Mutating a nanobody against a MerR family regulator

The target was a MerR family transcriptional regulator from Actinomycetes, possibly a single domain of it.

Target sequence: MLIGELSTQTGASVRSLRHYEKNGLLVAERGANGYRHFPESAVETVARIQVLLGAGLSVATIRQVLPCTIDATPRIVPCAQLSATLRRELDRLELQAAYLDRARFLISTMLAA

Starting nanobody, numbered sequentially along the chain: QVQLVESGGGLVQAGGSLRLSCAASGRTLSNYIVAWFRQAPGKEREFVAAVLLGGGRTYADSVKGRFTISRDNAKNTVFLQMNSLKPEDTAVYYCAAVLLFGSLSSPESYAYWGQGTQVTVSS

Predicted starting complex, target first:
């Protein structure tokens, strides 16, 4: 499929898809018409990228861990690299949660006064 | 965590239309890949359609052009508009949701399931 059809099927902008290709997340082939062609599997690849972006991972980080997700059978089983990356992100989020809990406590106390 | 409830099923004549709803509680569906599956008696659950985080939509070949999946984040609901219904579409329809999938079309990829709604298409 051409990049425009991939954009329609995934909801990702053409600019985003070109960015993913530039960063090695998507692989296109030149078709007989000279345009880039993406396999049907590109729809699932973009969907995986969208999920990982939603988890807070950067495109650079996604590049490093995406091979784990592409080789997954019906369920994603994290490889060591994906597990380590997810652990670091979880640790960061836990620190933010503790900060937010302190902020919520202070505000609630002020409102009760 | 996410609780899904399907509605809108029923009996309809061939060529007719139905609109299924999948309402969520507990969490917003806006962060989930949401799919419809269906299961006819004596058969395995089969993929029907999915809506992706970017707003993209994918369909099984058997329903392409007849069914439309959509997401309404304000209602925390995903819909399946089913047009030009055929007797072969008769099944229990299930809504399913997942954050991180292995395969869009595999039931095992989905973490949360509704109880299903019966669709019966008579000739």
């Amino acid at each position: 499929m051409l990049i425009g059809e991939l954009s329609t099927q995934t909801g990702a902008s053409v600019r985003s898809l070109r960015h993913y290709e530039k960063n090695g997340l998507l692989v296109a082939e030149r078709g007989a018409n000279g345009y880039r062609h993406f396999p049907e599997s590109a729809v699932e690849t973009v969907a995986r990228i969208q999920v990982l972006l939603g988890a807070g991972l950067s495109v650079a980080t996604i590049r490093q861990v995406l091979p784990c997700t592409i080789d997954a059978t019906p369920r994603i089983v994290p490889c060591a690299q994906l597990s380590a990356t997810l652990r670091r992100e979880l640790d960061r989020l836990e620190l933010q949660a503790a900060y937010l809990d302190r902020a919520r406590f202070l505000i609630s106390t002020m409102l009760a006064a | 965590q996410v609780q899904l409830v399907e509605s809108g099923g029923g009996l309809v004549q061939a060529g007719g239309s139905l609109r299924l709803s999948c309402a969520a509680s507990g969490r917003t569906l806006s962060n989930y890949i949401v799919a419809w599956f269906r299961q006819a008696p004596g058969k395995e659950r089969e993929f029907v359609a999915a809506v992706l985080l970017g707003g993209g939509r994918t369909y099984a070949d058997s329903v392409k052009g007849r069914f439309t999946i959509s997401r309404d984040n304000a209602k925390n609901t995903v819909f399946l508009q089913m047009n030009s219904l055929k007797p072969e579409d008769t099944a229990v329809y299930y809504c399913a949701a997942v954050l991180l999938f292995g395969s869009l079309s595999s039931p095992e990829s989905y973490a949360y399931w509704g109880q299903g709604t019966q669709v019966t298409v008579s000739s």

No binder here was made or tested, and all structures and binding effects are predictions.

The first step was T58I in CDR2, where the threonine had no steady contact with the target. This mutation probably improved binding, according to the prediction. I58 lay against the target's helical residues Q9 and V43, and the binder's I33 gained contact with target V51. Replacing a hydroxyl with more hydrocarbon likely let the side chain cover nearby surface. This design became the parent.

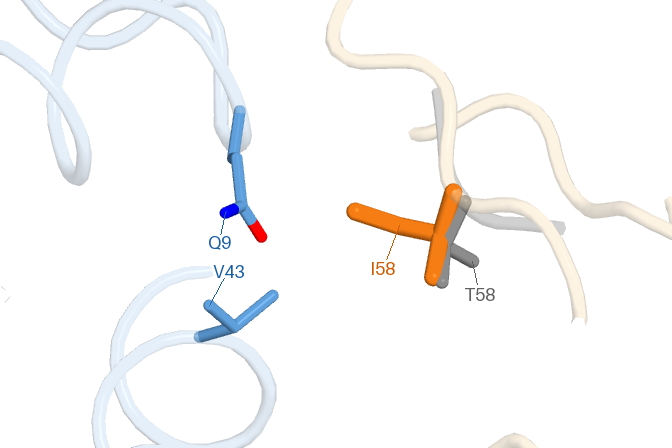
T58I beside target Q9 and V43, with the old side chain gray, the new one orange and the target's residues blue. Each close-up shows one of several predicted models, with close polar atoms joined by dashes; a bond that most other predictions lack is treated as absent in the text.

Next came F101D/E108V in CDR3. F101 had rested on target E44, A47 and R48, and E108 on target P74. With both mutations, the modelled complex seemed much more loosely bound, and the parent stayed. No reliable binding arrangement emerged. Trading an aromatic ring for a negative charge near target E44 could have been costly, but the two effects were not separated.

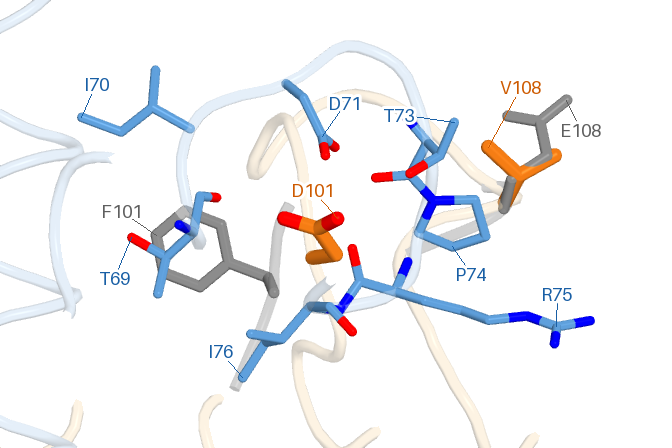
F101D/E108V laid onto the parent's pose, near target T69 to D71 and T73 to I76.

S103A removed a hydroxyl from a CDR3 residue that only grazed target E44. Afterwards, the binder was predicted to hold the target more loosely than the parent did, and the mutation was dropped. Alanine grazed E44 too, so the contacts did not explain the loss.

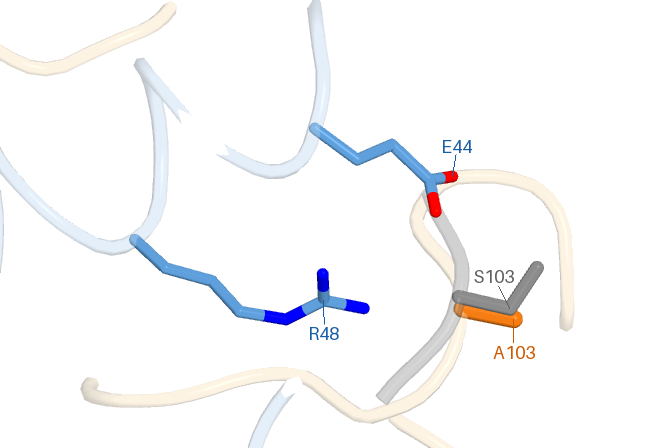
S103A beside target E44 and R48.

L52N/L53H changed two CDR2 leucines, the first touching target A47 and the second target Q50 and V51. With the pair applied, predicted binding was greatly reduced, and the parent was kept. The variant could not be placed with confidence. Polar side chains presumably suited this largely nonpolar patch poorly, though either mutation could have been responsible.

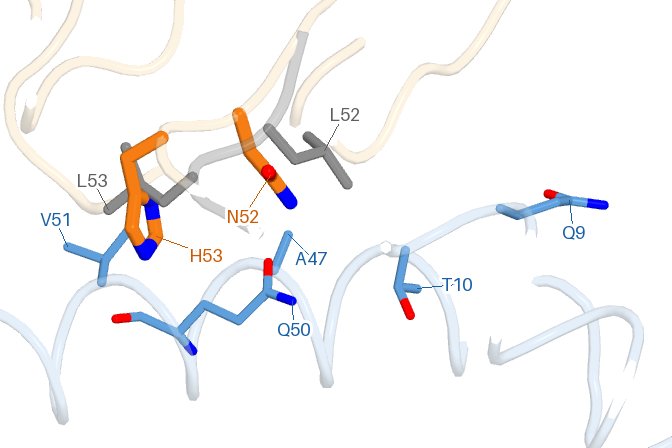
L52N/L53H laid onto the parent's pose, near target Q9, T10, A47, Q50 and V51.

L104F altered a CDR3 leucine that leaned on target E44 and hydrogen-bonded to it through the backbone. The prediction was that it probably impaired binding, so it was not kept. The ring reached target V43, E44 and A47, and binder S103 gained a hydrogen bond to E44. However, the backbone bond disappeared, as did the contact of binder I33 with target V51. The bulkier ring may have shifted the loop at a cost that its wider reach did not repay.

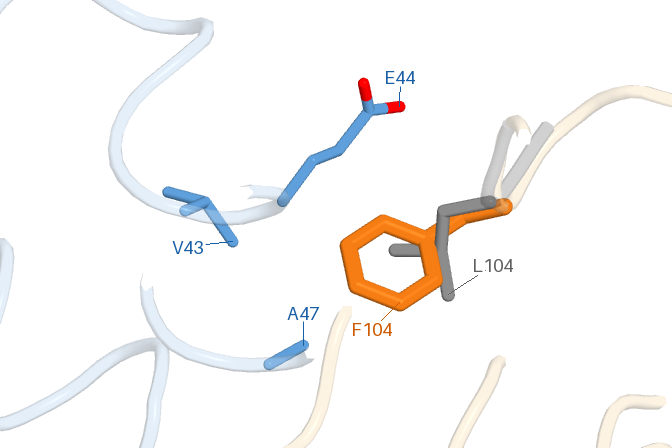
L104F beside target V43, E44 and A47.

S109R replaced a CDR3 serine that, in this parent, only brushed target P74. With it, the modelled complex seemed far more loosely bound, and serine was retained. No dependable pose was found. There may have been little room for a larger residue beside this target loop.

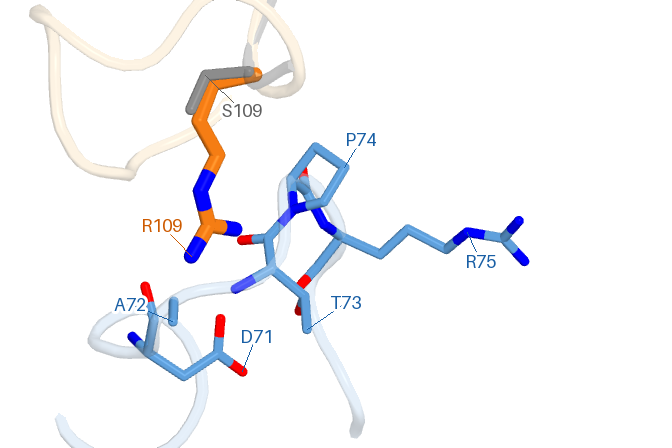
S109R laid onto the parent's pose, near target D71 to R75.

E108K reversed the charge of the CDR3 glutamate resting on target P74. After this mutation, the binder was expected to hold on about as tightly as the parent, which remained in place. Lysine made no steady contact, suggesting that neither the negative charge nor the contact with P74 contributed much.

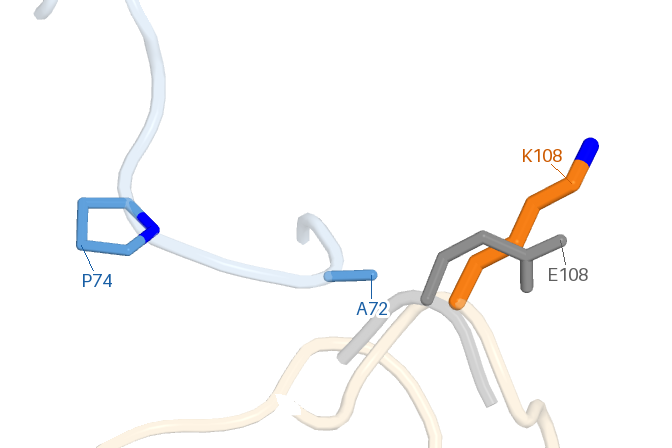
E108K beside target A72 and P74.

I58R/S109Y changed the isoleucine lying on target Q9 and V43 and the serine at the edge of target P74. With both applied, computed binding was sharply reduced, and neither was kept. The variant had no trustworthy pose. Lost nonpolar packing at 58 and crowding at 109 were both plausible causes.

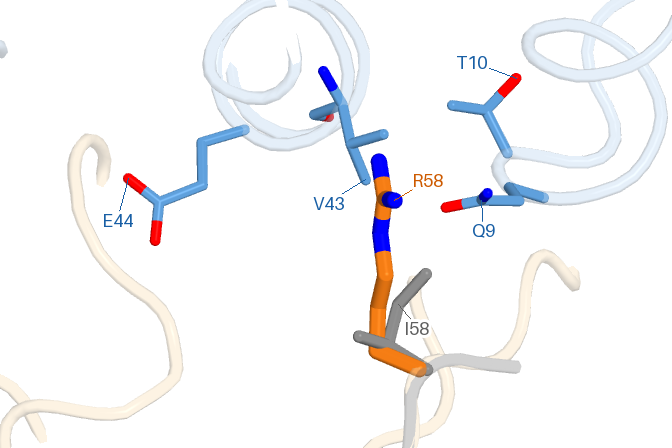
I58R laid onto the parent's pose, near target Q9, T10, V43 and E44.

S109Y was then made alone, again replacing the serine that skimmed target P74. It probably impaired binding severely, the prediction indicated, and was discarded. Again the binder could not be placed reliably, perhaps because of the ring's bulk. Tyrosine was thus enough to account for the previous result, leaving the effect of I58R unknown.

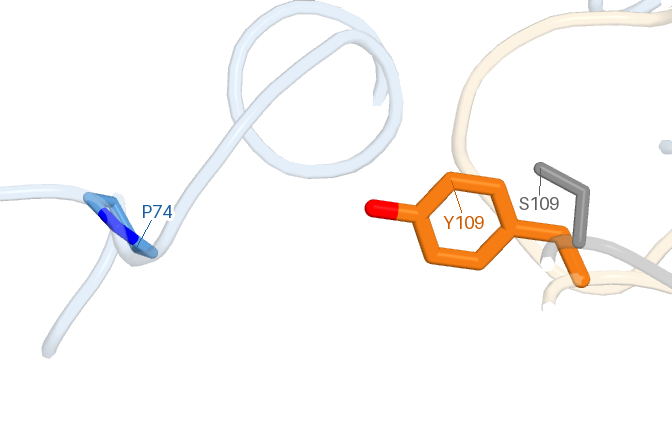
S109Y beside target P74.

I33F/G56H changed a CDR1 isoleucine touching target V51 and a CDR2 glycine whose backbone hydrogen-bonded to that of target T10. With these mutations, the modelled complex seemed much more loosely bound, so the parent stood. No convincing pose emerged. Glycine allows close backbone approach, which histidine may have blocked, but the larger residue at 33 could also have interfered.

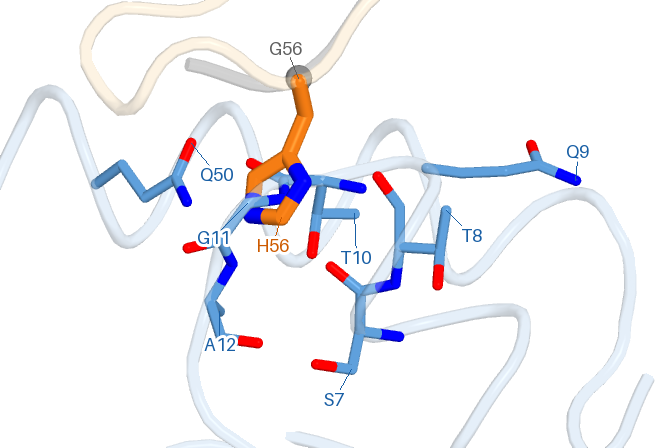
G56H laid onto the parent's pose, near target S7 to A12 and Q50.

N31D/G54Q combined a CDR1 position with no steady target contact and a CDR2 glycine whose backbone hydrogen-bonded to target Q50. Afterwards, the binder was predicted to hold on more tightly than the parent, and this design became the new parent. D31 remained out of steady contact, while Q54 both hydrogen-bonded to Q50 and lay against it. In CDR3, L99 took over from L100 in touching target V51. Glutamine's reach and amide group offered a plausible explanation, although neither mutation was tried alone.

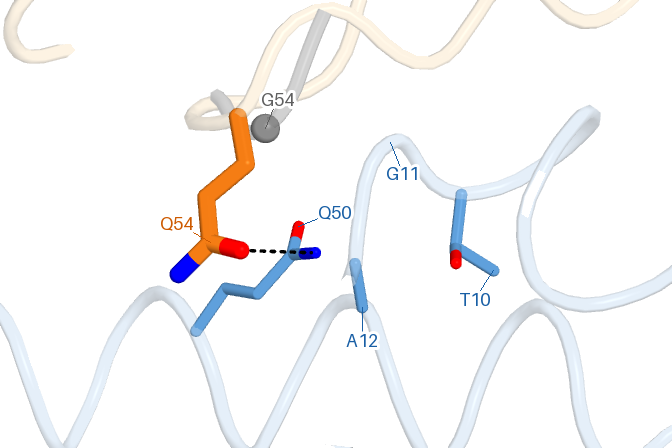
G54Q beside target T10, G11, A12 and Q50.

L99N made that CDR3 leucine on target V51 polar. With it applied, predicted binding was reduced, and leucine stayed. N99 hydrogen-bonded to target R48 through both side chain and backbone, while binder L100 and S103 gained bonds to target R48 and E44, respectively. But binder F101 left target E44, A47 and R48 for T69. The added hydrogen bonds apparently did not make up for the displaced ring.

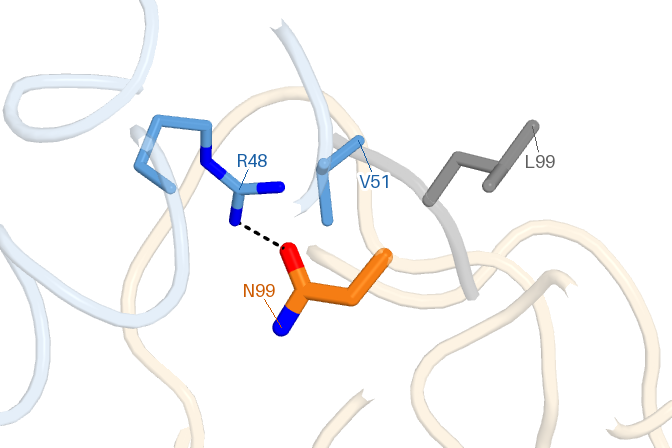
L99N beside target R48 and V51.

S109V put a branched, nonpolar residue in place of the serine brushing target P74. By prediction, it probably impaired binding greatly, and it was set aside. Valine did settle against P74, but binder I58 lost target Q9 and binder L99 lost target V51. Even modest extra bulk here may have disturbed the fit elsewhere.

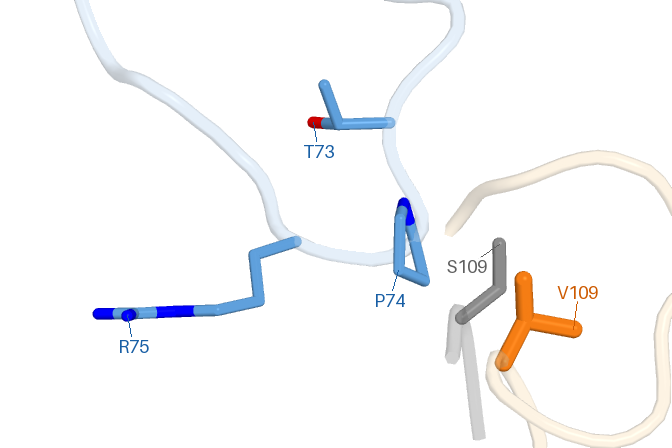
S109V beside target T73, P74 and R75.

L53V shortened the CDR2 leucine spanning target Q50 and V51. With it, the modelled complex seemed about as tightly bound, and the parent was unchanged. Valine touched only V51. Binder A111 gained contact with target P74, while binder L99 lost V51. A smaller nonpolar residue that still reached V51 was apparently sufficient.

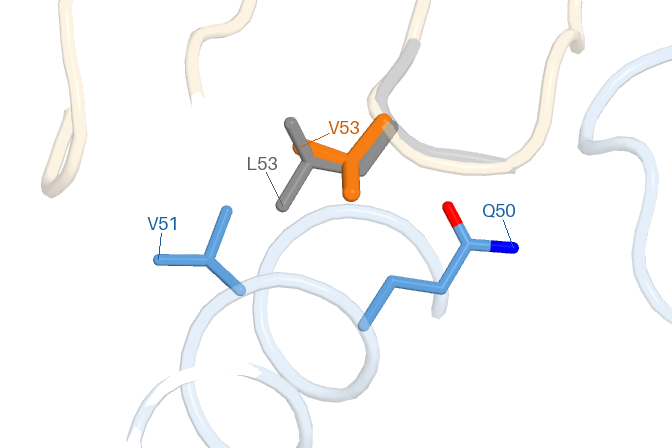
L53V beside target Q50 and V51.

L52D/L53W changed both CDR2 leucines, with L52 by now touching target T10 as well as A47, and L53 on target Q50 and V51. Afterwards, the binder was expected to hold on far more loosely than the parent, so the pair was dropped. No credible pose was obtained. Burying a charge at 52, fitting a large ring at 53, or both may have been too costly.

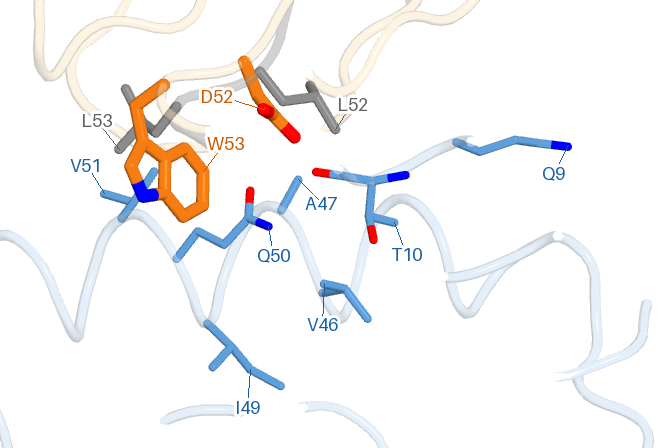
L52D/L53W laid onto the parent's pose, near target Q9, T10, V46, A47 and I49 to V51.

L104I/S109T made two conservative CDR3 changes, at the leucine packed and backbone-bonded to target E44 and the serine grazing target P74. With both applied, computed binding was greatly reduced, and the parent was retained. I104 preserved both interactions with E44, and T109 hydrogen-bonded to the backbone of P74. Yet binder L52, L99 and F101 lost target T10, V51 and E44, respectively. The cost of enlarging 109 may have recurred, though L104I could have contributed.

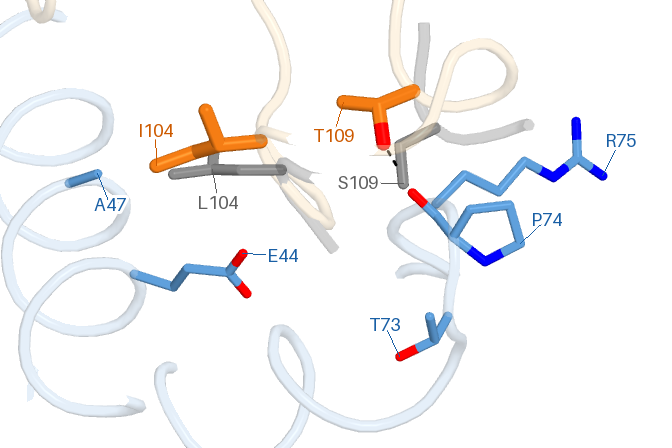
L104I/S109T beside target E44, A47, T73, P74 and R75.

The best design overall was N31D/G54Q/T58I. It was predicted to bind far better than the starting nanobody, with moderate confidence in the modelled interface.

Final sequence: QVQLVESGGGLVQAGGSLRLSCAASGRTLSDYIVAWFRQAPGKEREFVAAVLLQGGRIYADSVKGRFTISRDNAKNTVFLQMNSLKPEDTAVYYCAAVLLFGSLSSPESYAYWGQGTQVTVSS

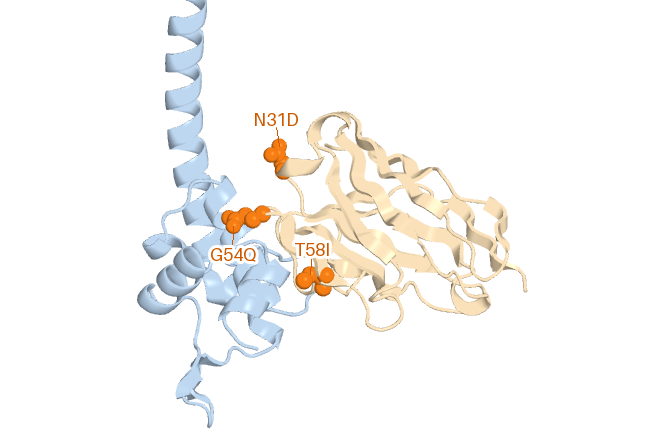
The final complex, with the target pale blue, the binder pale orange and the side chains that differ from the start shown as orange spheres.

On this target, the predictions favored nonpolar coverage of the helical surface from V43 to V51. In the binder, that meant isoleucine at 58, leucine at 52, 99 and 104, leucine or valine at 53, and phenylalanine at 101, although 52 and 101 were changed only in pairs. Hydrogen bonds complemented this packing. The backbones of binder G56, R57, G102 and L104 bonded to target T10, Q9, R48 and E44, respectively, and binder Q54, introduced together with D31, engaged target Q50.

The predictions also favored serine at binder positions 103 and 109, despite their scant contacts, while 108 accepted either charge. They argued against anything larger than serine at 109, phenylalanine at 104, and new hydrogen bonds gained at the expense of existing packing.